# Designing a nanobody against XisI

The target is the XisI protein from the Terrabacteria group.

Target sequence: MDRLAKYRQIVRTFLMEYSKTKPINDDIEIQVLFDTEHDHYQIVDLGWDGHNRIYSCPIHLDIRDGKVWIQRNQTDELIAQELVLMGVAREDIVLGLQPPYARQFTSYGVA

Starting nanobody, numbered sequentially along its chain: DVQLQASGGGSVQAGGSLRLSCVASQNIRSLYVMGWYRQVPGSQRERVALIFPDWTDYAGSVEGRFTISRDNAKNSIYLQMNNLKPEDSAVYYCRAVKKREYWGQGTQVTVSS

The predicted pose of the binder on its target:
């Protein structure tokens, strides 16, 4: 399996396993949305908390230029570390949720 | 915490076969990935084979000769090693990942020419 295909599988596996977490509230659904044509992968929480409509995206990952971009993480998951443990090279992870100048001070890749 | 117990190593002549086993202390369905790594003295551990919930990955040097498998009922993974070569001699470690990594104690594989 080539490197890009492997990263796609790792990202999908991570998000599918995350989605198996039971919601605290039975009225909230965890959706996994994969755009495999453009390499956009996200989790969406959808439902109700009482009378309040819930719609949020706690995780958004992209694959871009052969690298895995962490665009959003509003969870307690250490996504970059978990991706490394699953087989993504550190230099192939971009912390897209940080401004570009800050990425050079991490152990991860730069765009 | 996940505890891993590796077994099944031993000595075999080149061309022979061995089957390694790794038993986990937790339900392996909850693990993100399990796999086998190997190490010879003086070298870094290298990936041999990985098993994810619905796919597998092999190092090029073992593809076609080694097969990783899983038995969820026994909380175990296996490595079937066929057509063994002296270059396959190493300590083989099983590994599991769930938010962090866990390692077994290793099992020695020795292949004589």
């Amino acid at each position: 399996m080539d490197r890009l295909a492997k990263y796609r599988q790792i990202v999908r596996t991570f998000l599918m396993e995350y989605s198996k977490t039971k919601p605290i509230n039975d009225d909230i659904e965890i959706q996994v949305l994969f755009d495999t044509e453009h390499d956009h992968y996200q989790i969406v929480d959808l439902g109700w908390d009482g009378h309040n409509r819930i719609y949020s995206c706690p995780i958004h990952l992209d694959i871009r230029d052969g690298k895995v971009w962490i665009q959003r993480n509003q969870t307690d998951e250490l996504i970059a570390q978990e991706l490394v443990l699953m087989g993504v090279a550190r230099e192939d992870i971009v912390l897209g949720l940080q401004p570009p100048y800050a990425r050079q001070f991490t152990s991860y890749g730069v765009a | 915490d996940v505890q891993l117990q590796a077994s099944g190593g031993g000595s075999v002549q080149a061309g022979g076969s061995l089957r390694l086993s790794c038993v986990a202390s937790q339900n392996i369905r909850s693990l993100y990935v399990m796999g086998w790594y190997r190490q010879v003295p003086g070298s870094q551990r290298e990936r041999v084979a990985l098993i994810f919930p619905d796919w597998t990955d092999y190092a090029g040097s073992v593809e076609g000769r080694f097969t990783i498998s899983r038995d969820n009922a026994k909380n175990s993974i296996y490595l079937q090693m066929n057509n063994l070569k002296p270059e396959d001699s190493a300590v083989y470690y099983c590994r599991a990942v769930k938010k962090r990594e866990y390692w077994g104690q290793g099992t020695q594989v020795t292949v004589s020419s």

Nothing here has been tested in an assay: every structure and every effect on binding is a model's prediction.

## The CDR2 and CDR1 side of the interface

What happens when the nanobody takes p.Trp55Glu in CDR2 and p.Arg95Trp in CDR3?

Predicted affinity falls, and the starting design remains the incumbent, the best so far. Its Trp55 lies against target Met1, Lys6, Gln9 and Ile10 and hydrogen-bonds to Thr13, while its Arg95 bonds to the backbone of target Leu85. The variant cannot be placed reliably. Losing the broad indole ring may be costly, but either swap could be responsible.

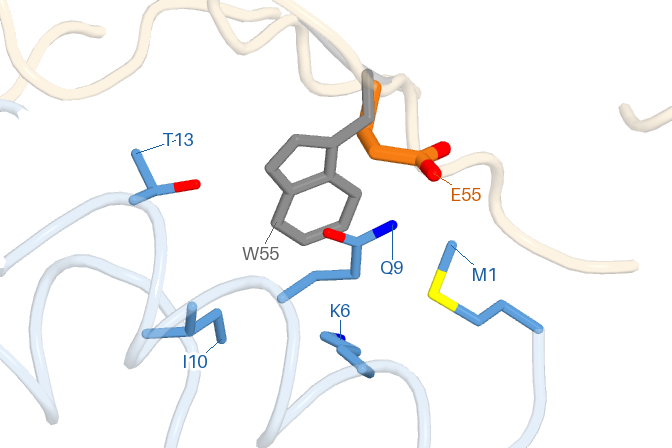
The p.Trp55Glu swap is overlaid on the earlier pose, with the old side chain gray, the new one orange, and target Met1, Lys6, Gln9, Ile10 and Thr13 blue. The close-ups each come from a single predicted structure, whose polar contacts are dashed; the text counts only contacts that most of the models share.

How does p.Pro53Gly in CDR2 fare?

It is inferior by the score. Binder Pro53 rests on target helix residues Thr13 and Glu17, and the glycine variant has no dependable pose. Glycine probably gives up both that packing and the restraint proline places on the loop.

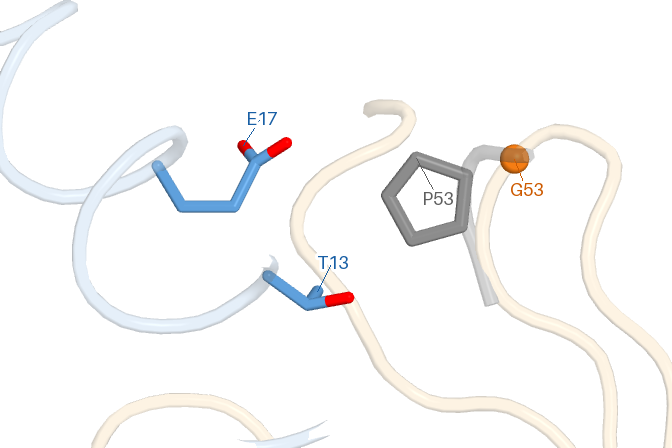
The p.Pro53Gly swap is overlaid on the earlier pose beside target Thr13 and Glu17.

What does p.Tyr32Ser do in CDR1?

Predicted affinity falls. Binder Tyr32 spans target Phe14, Glu17 and Met86. Serine is likely too short and polar to cover this partly hydrophobic patch, though the variant's position is uncertain.

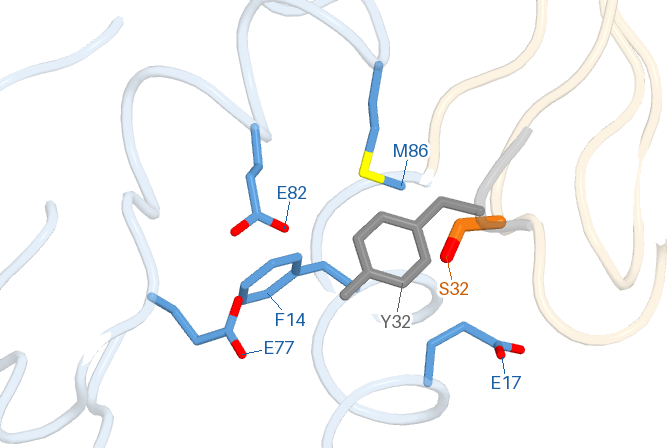
An overlay on the earlier pose shows p.Tyr32Ser near target Phe14, Glu17 and Met86.

## CDR3 and its partners in CDR2

What comes of p.Lys99Phe in CDR3?

Predicted affinity rises sharply, and this variant becomes the incumbent. Binder Lys99 forms a salt bridge with target loop residue Glu77 and touches Glu82. Phe99 instead lies against Glu77 and hydrogen-bonds to Glu82 through its own backbone. Elsewhere, binder Tyr32 reaches target Glu82, and binder Asp54 pairs with target Arg12. A better overall fit may outweigh the lost salt bridge.

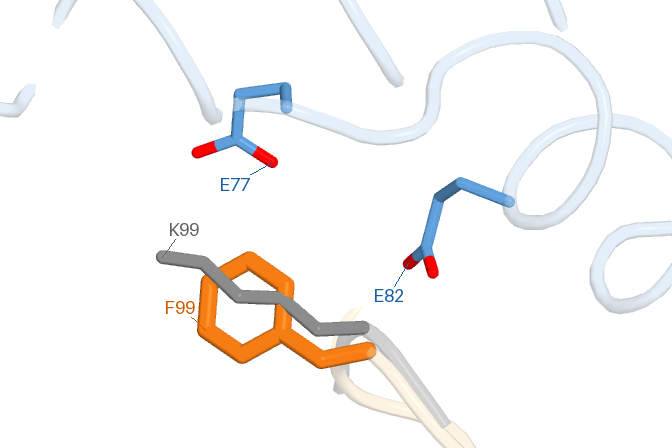
The p.Lys99Phe swap appears beside target Glu77 and Glu82.

What if CDR3 takes both p.Val97Phe and p.Phe99Lys?

The result is far inferior by the score. In the incumbent, Val97 touches target Leu85 and Phe99 engages target Glu77 and Glu82; the variant has no trustworthy pose. Undoing the previous swap could explain the drop, so this round says little about phenylalanine at 97.

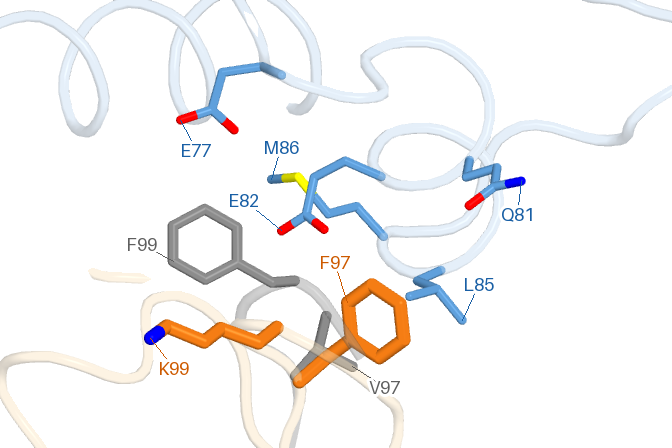
Laid onto the earlier pose, p.Val97Phe and p.Phe99Lys appear with target Glu77, Glu82 and Leu85.

How do p.Asp57Tyr in CDR2 and p.Phe99Asn in CDR3 work together?

Predicted affinity falls steeply. Tyrosine cannot keep binder Asp57's salt bridge with target Lys6, and asparagine offers less surface than Phe99 to lay against target Glu77. Either loss may matter, but the modelled complex is too uncertain to tell.

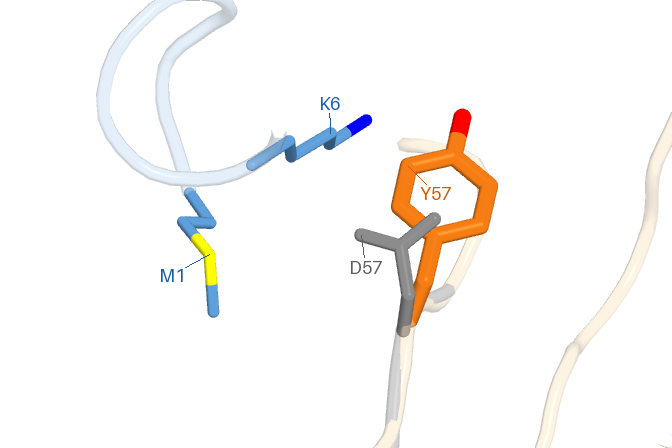
The p.Asp57Tyr swap is overlaid on the earlier pose near target Met1 and Lys6.

What follows from p.Phe52Tyr in CDR2 with p.Phe99Arg in CDR3?

The pair is superior by the score, and both swaps enter the incumbent. Binder Tyr52 keeps phenylalanine's contacts with target Ile10, Thr13 and Met86 and adds a hydrogen bond to the Met86 backbone. Binder Arg99 trades Phe99's contacts for salt bridges with target Asp76 and Glu77 and packing against Glu82, which binder Tyr32 no longer touches. The added hydroxyl and the positive charge beside an acidic loop both plausibly help, but neither is isolated.

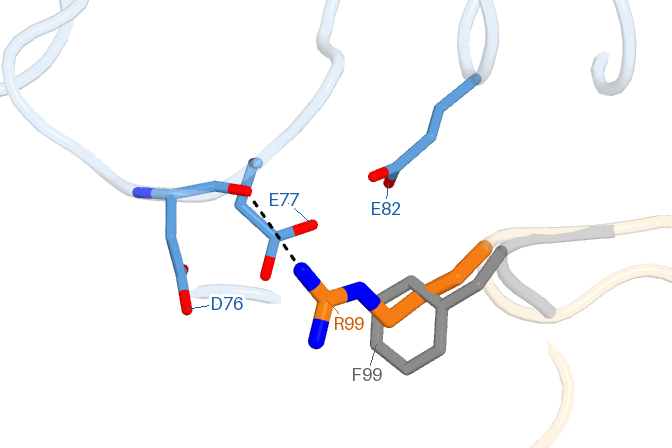
The p.Phe99Arg swap is shown with target Asp76, Glu77 and Glu82.

Where do p.Asp57Ile in CDR2 and p.Glu101Asp in CDR3 lead?

They bring a large fall in predicted affinity. Isoleucine removes the charge that pairs with target Lys6, and the shorter aspartate may not reach target Leu85 as binder Glu101 does. Without a reliable pose, both explanations remain tentative.

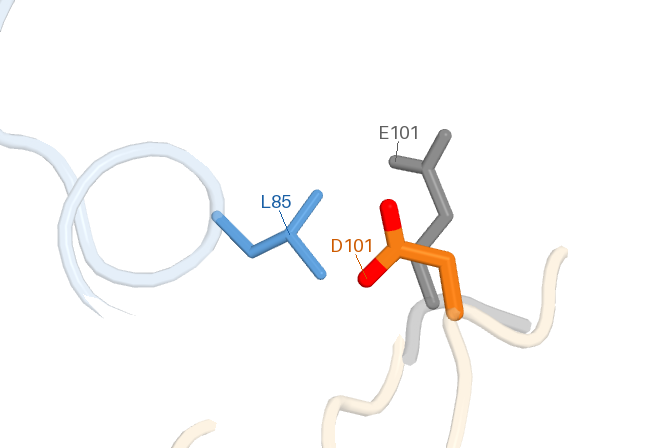
An overlay on the earlier pose shows p.Glu101Asp beside target Leu85.

## The loops facing the target's helices

What is the effect of p.Tyr52Trp and p.Pro53Gly, side by side in CDR2?

By the score, the variant is far inferior. It cannot be docked with confidence. Tryptophan lacks the hydroxyl that likely links binder Tyr52 to target Met86, and glycine removes the ring resting on target Thr13 and Glu17. Since glycine is already unfavorable alone, tryptophan's share is unclear.

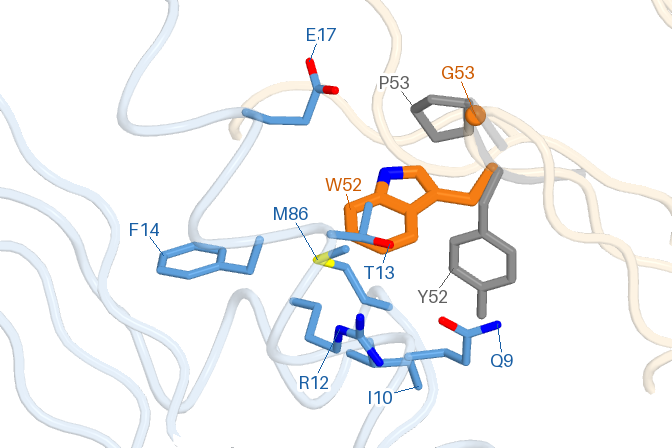
Laid onto the earlier pose, p.Tyr52Trp and p.Pro53Gly appear near target Ile10, Thr13, Glu17 and Met86.

How does the design respond to p.Tyr32Asn in CDR1 and p.Arg95Ser in CDR3?

Predicted affinity falls a long way. Binder Asn32 still touches target Met86 and hydrogen-bonds to Glu82, but loses tyrosine's contacts with Phe14 and Glu17. Binder Ser95 makes no lasting contact in place of arginine's bond to target Leu85. Although binder Arg99 gains a backbone bond to Glu82, the new polar contacts apparently cannot repay these losses.

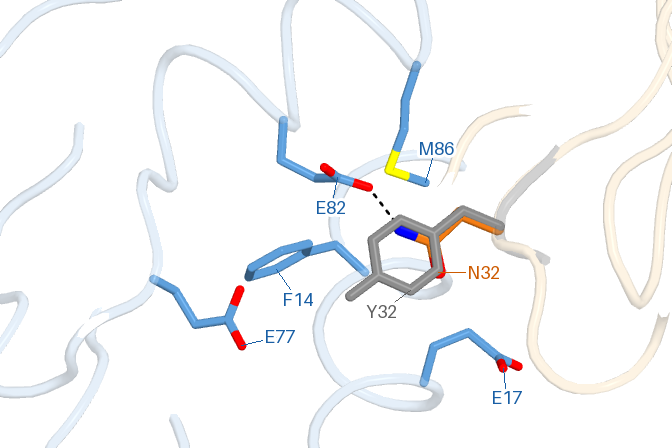
The p.Tyr32Asn swap appears among target Phe14, Glu17, Glu82 and Met86.

What does p.Pro53Asp in CDR2 do alone?

It proves far inferior by the score. Proline's fit against target Thr13 and Glu17 gives way to an uncertain pose. Repulsion from Glu17 may contribute, but uncharged glycine also loses here, which suggests that proline's compact, rigid ring itself matters.

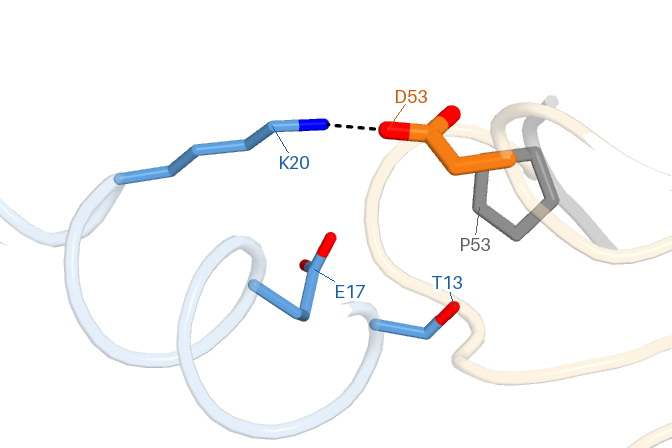
The p.Pro53Asp swap is shown with target Thr13, Glu17 and Lys20.

What happens with p.Ser30Arg and p.Leu31Phe in CDR1?

Predicted affinity rises, and both swaps are carried forward. Neither position holds a steady contact with the target, before or after. However, binder Tyr32 regains its packing against target Glu82, and binder Arg99 gains a backbone hydrogen bond to that residue. The swaps may adjust how the loops sit, since no direct contact of theirs explains the gain.

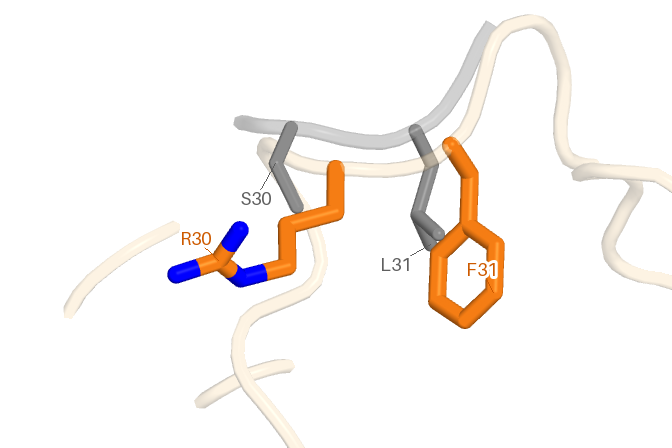
The p.Ser30Arg and p.Leu31Phe swaps are shown, with no target residue close enough to draw.

How do p.Tyr32Ser in CDR1 and p.Tyr52Lys in CDR2 compare with the new incumbent?

Together they are far inferior by the score. The incumbent's Tyr32 covers target Phe14, Glu17, Glu82 and Met86, while its Tyr52 meets Ile10, Thr13 and the Met86 backbone. No convincing pose emerges for the variant, perhaps because small or charged side chains poorly replace rings on this surface.

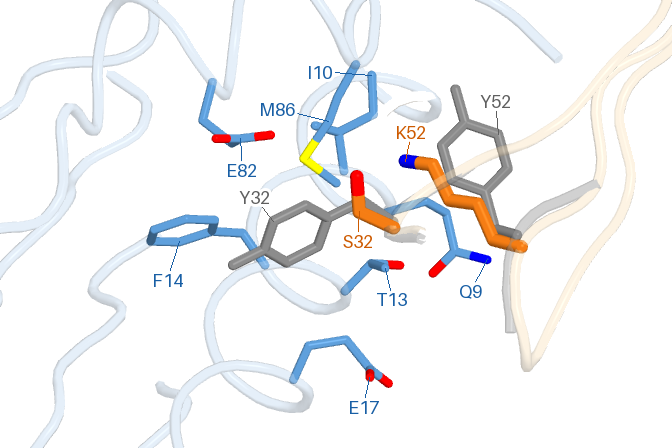
An overlay on the earlier pose shows p.Tyr32Ser and p.Tyr52Lys near target Ile10, Thr13, Phe14 and Met86.

## Around the target's N-terminal helix

What does p.Trp55Arg bring to CDR2?

Predicted affinity falls sharply. The swap removes the indole that spreads over target Met1, Lys6, Gln9 and Ile10 and bonds to Thr13, and it leaves the pose in doubt. Arginine may be repelled by Lys6, and it probably cannot reproduce that broad aromatic packing.

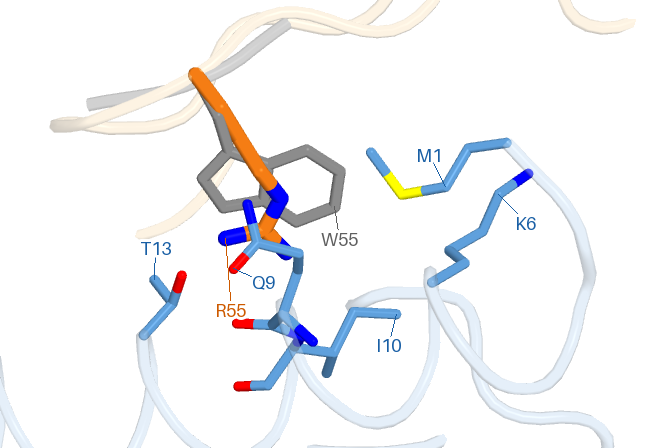
The p.Trp55Arg swap is overlaid on the earlier pose with target Met1, Lys6, Gln9, Ile10 and Thr13.

What about p.Tyr32Arg in CDR1 with p.Asp57Ala in CDR2?

This variant is far inferior by the score. A charged side chain replaces the ring beside target Phe14 and Met86, and alanine cannot form the salt bridge to target Lys6. The new contacts cannot be modelled reliably, and the round does not separate the swaps.

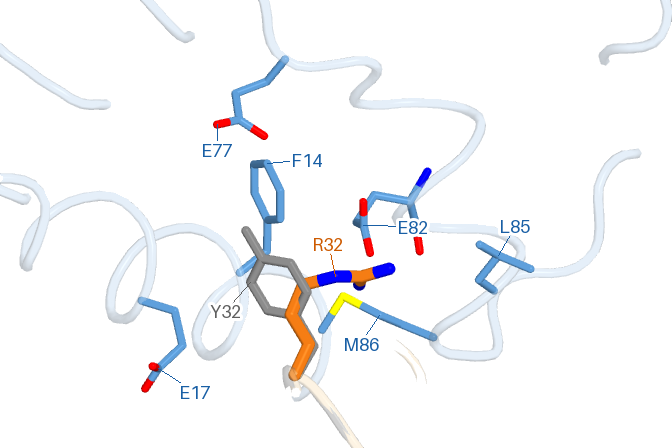
Laid onto the earlier pose, p.Tyr32Arg appears near target Phe14, Glu17, Glu82 and Met86.

How does CDR2 fare with p.Pro53Phe and p.Trp55Phe?

The fall in predicted affinity is large. Binder Phe53 keeps proline's contact with target Thr13 but loses Glu17. Binder Phe55 still meets target Met1, Gln9 and Ile10, yet lacks tryptophan's packing against Lys6 and its hydrogen bond to Thr13. Aromatic character alone seems insufficient for this pair of positions.

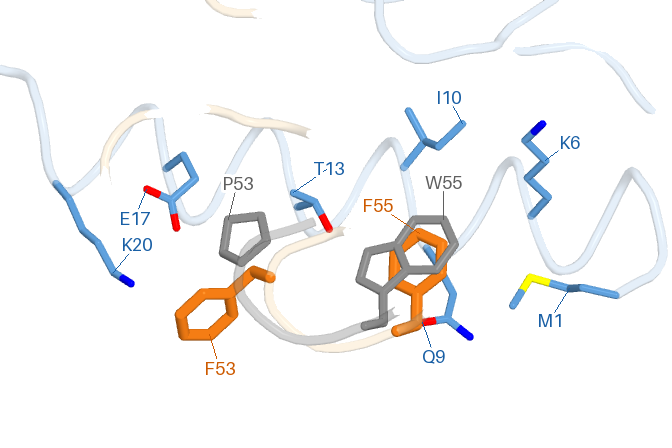
The p.Pro53Phe and p.Trp55Phe swaps appear with target Met1, Lys6, Gln9, Ile10, Thr13 and Glu17.

What results from p.Trp55Leu in CDR2 and p.Arg99Tyr in CDR3?

Predicted affinity falls steeply. Binder Leu55 touches target Ala5, Lys6 and Gln9, giving up Met1, Ile10 and Thr13. Binder Tyr99 keeps the backbone bond to target Glu82 but loses the one to Gln81 and the Glu77 salt bridge. The interface appears to shift: binder Tyr32, Tyr52 and Lys98 newly meet target Thr13, Gln9 and Glu17, respectively, while binder Pro53 leaves Glu17. These new contacts apparently do not compensate.

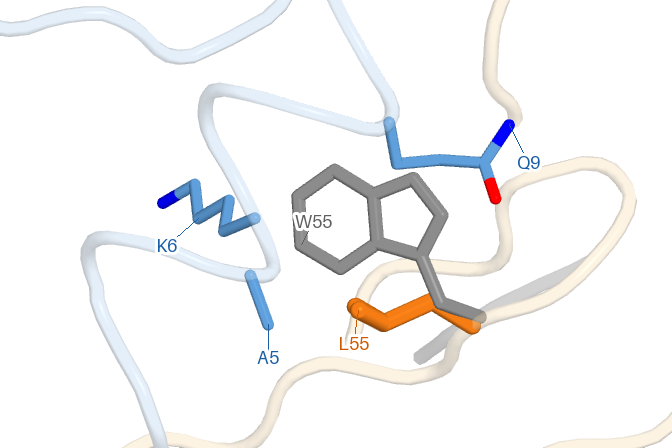
With the earlier binder laid onto the new pose, p.Trp55Leu appears beside target Ala5, Lys6 and Gln9.

## The whole interface

The best design overall carries p.Ser30Arg, p.Leu31Phe, p.Phe52Tyr and p.Lys99Arg. It is far superior to the start by the score, and its interface is predicted with confidence.

Final nanobody: DVQLQASGGGSVQAGGSLRLSCVASQNIRRFYVMGWYRQVPGSQRERVALIYPDWTDYAGSVEGRFTISRDNAKNSIYLQMNNLKPEDSAVYYCRAVKRREYWGQGTQVTVSS

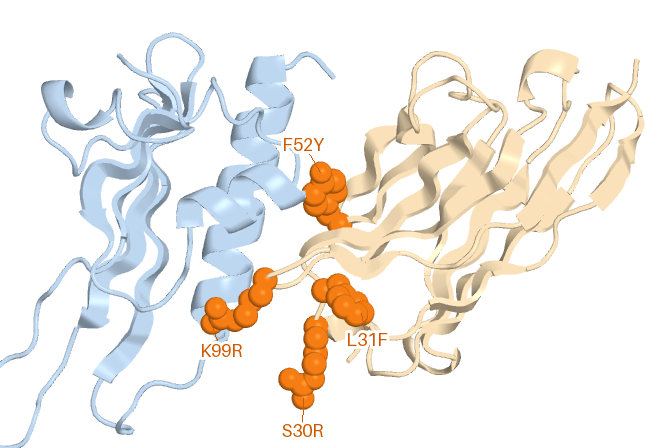
The final complex shows the target in pale blue, the binder in pale orange and the side chains that differ from the start as orange spheres.

Against XisI, the predictions favor rings laid over the target's helices, flanked by complementary charges. Single swaps support keeping the binder's Tyr32 over target Phe14 and Met86, its compact Pro53 against Thr13 and Glu17, and its broad, hydrogen-bonding Trp55 near the target's N-terminus.

At binder position 99, phenylalanine is strongly favored over lysine. Arginine there, facing target Glu77, is better still when combined with binder Tyr52 and its bond to the target's backbone. Binder Arg30 and Phe31 are likewise favored as a pair, probably indirectly.

The best design also retains Asp57 opposite target Lys6, and Arg95, Val97 and Glu101 around target Leu85, though these positions are changed only in combinations. The predictions argue against replacing Pro53, putting small or charged side chains in place of Tyr32 or Trp55, and trading broad packing for new polar contacts.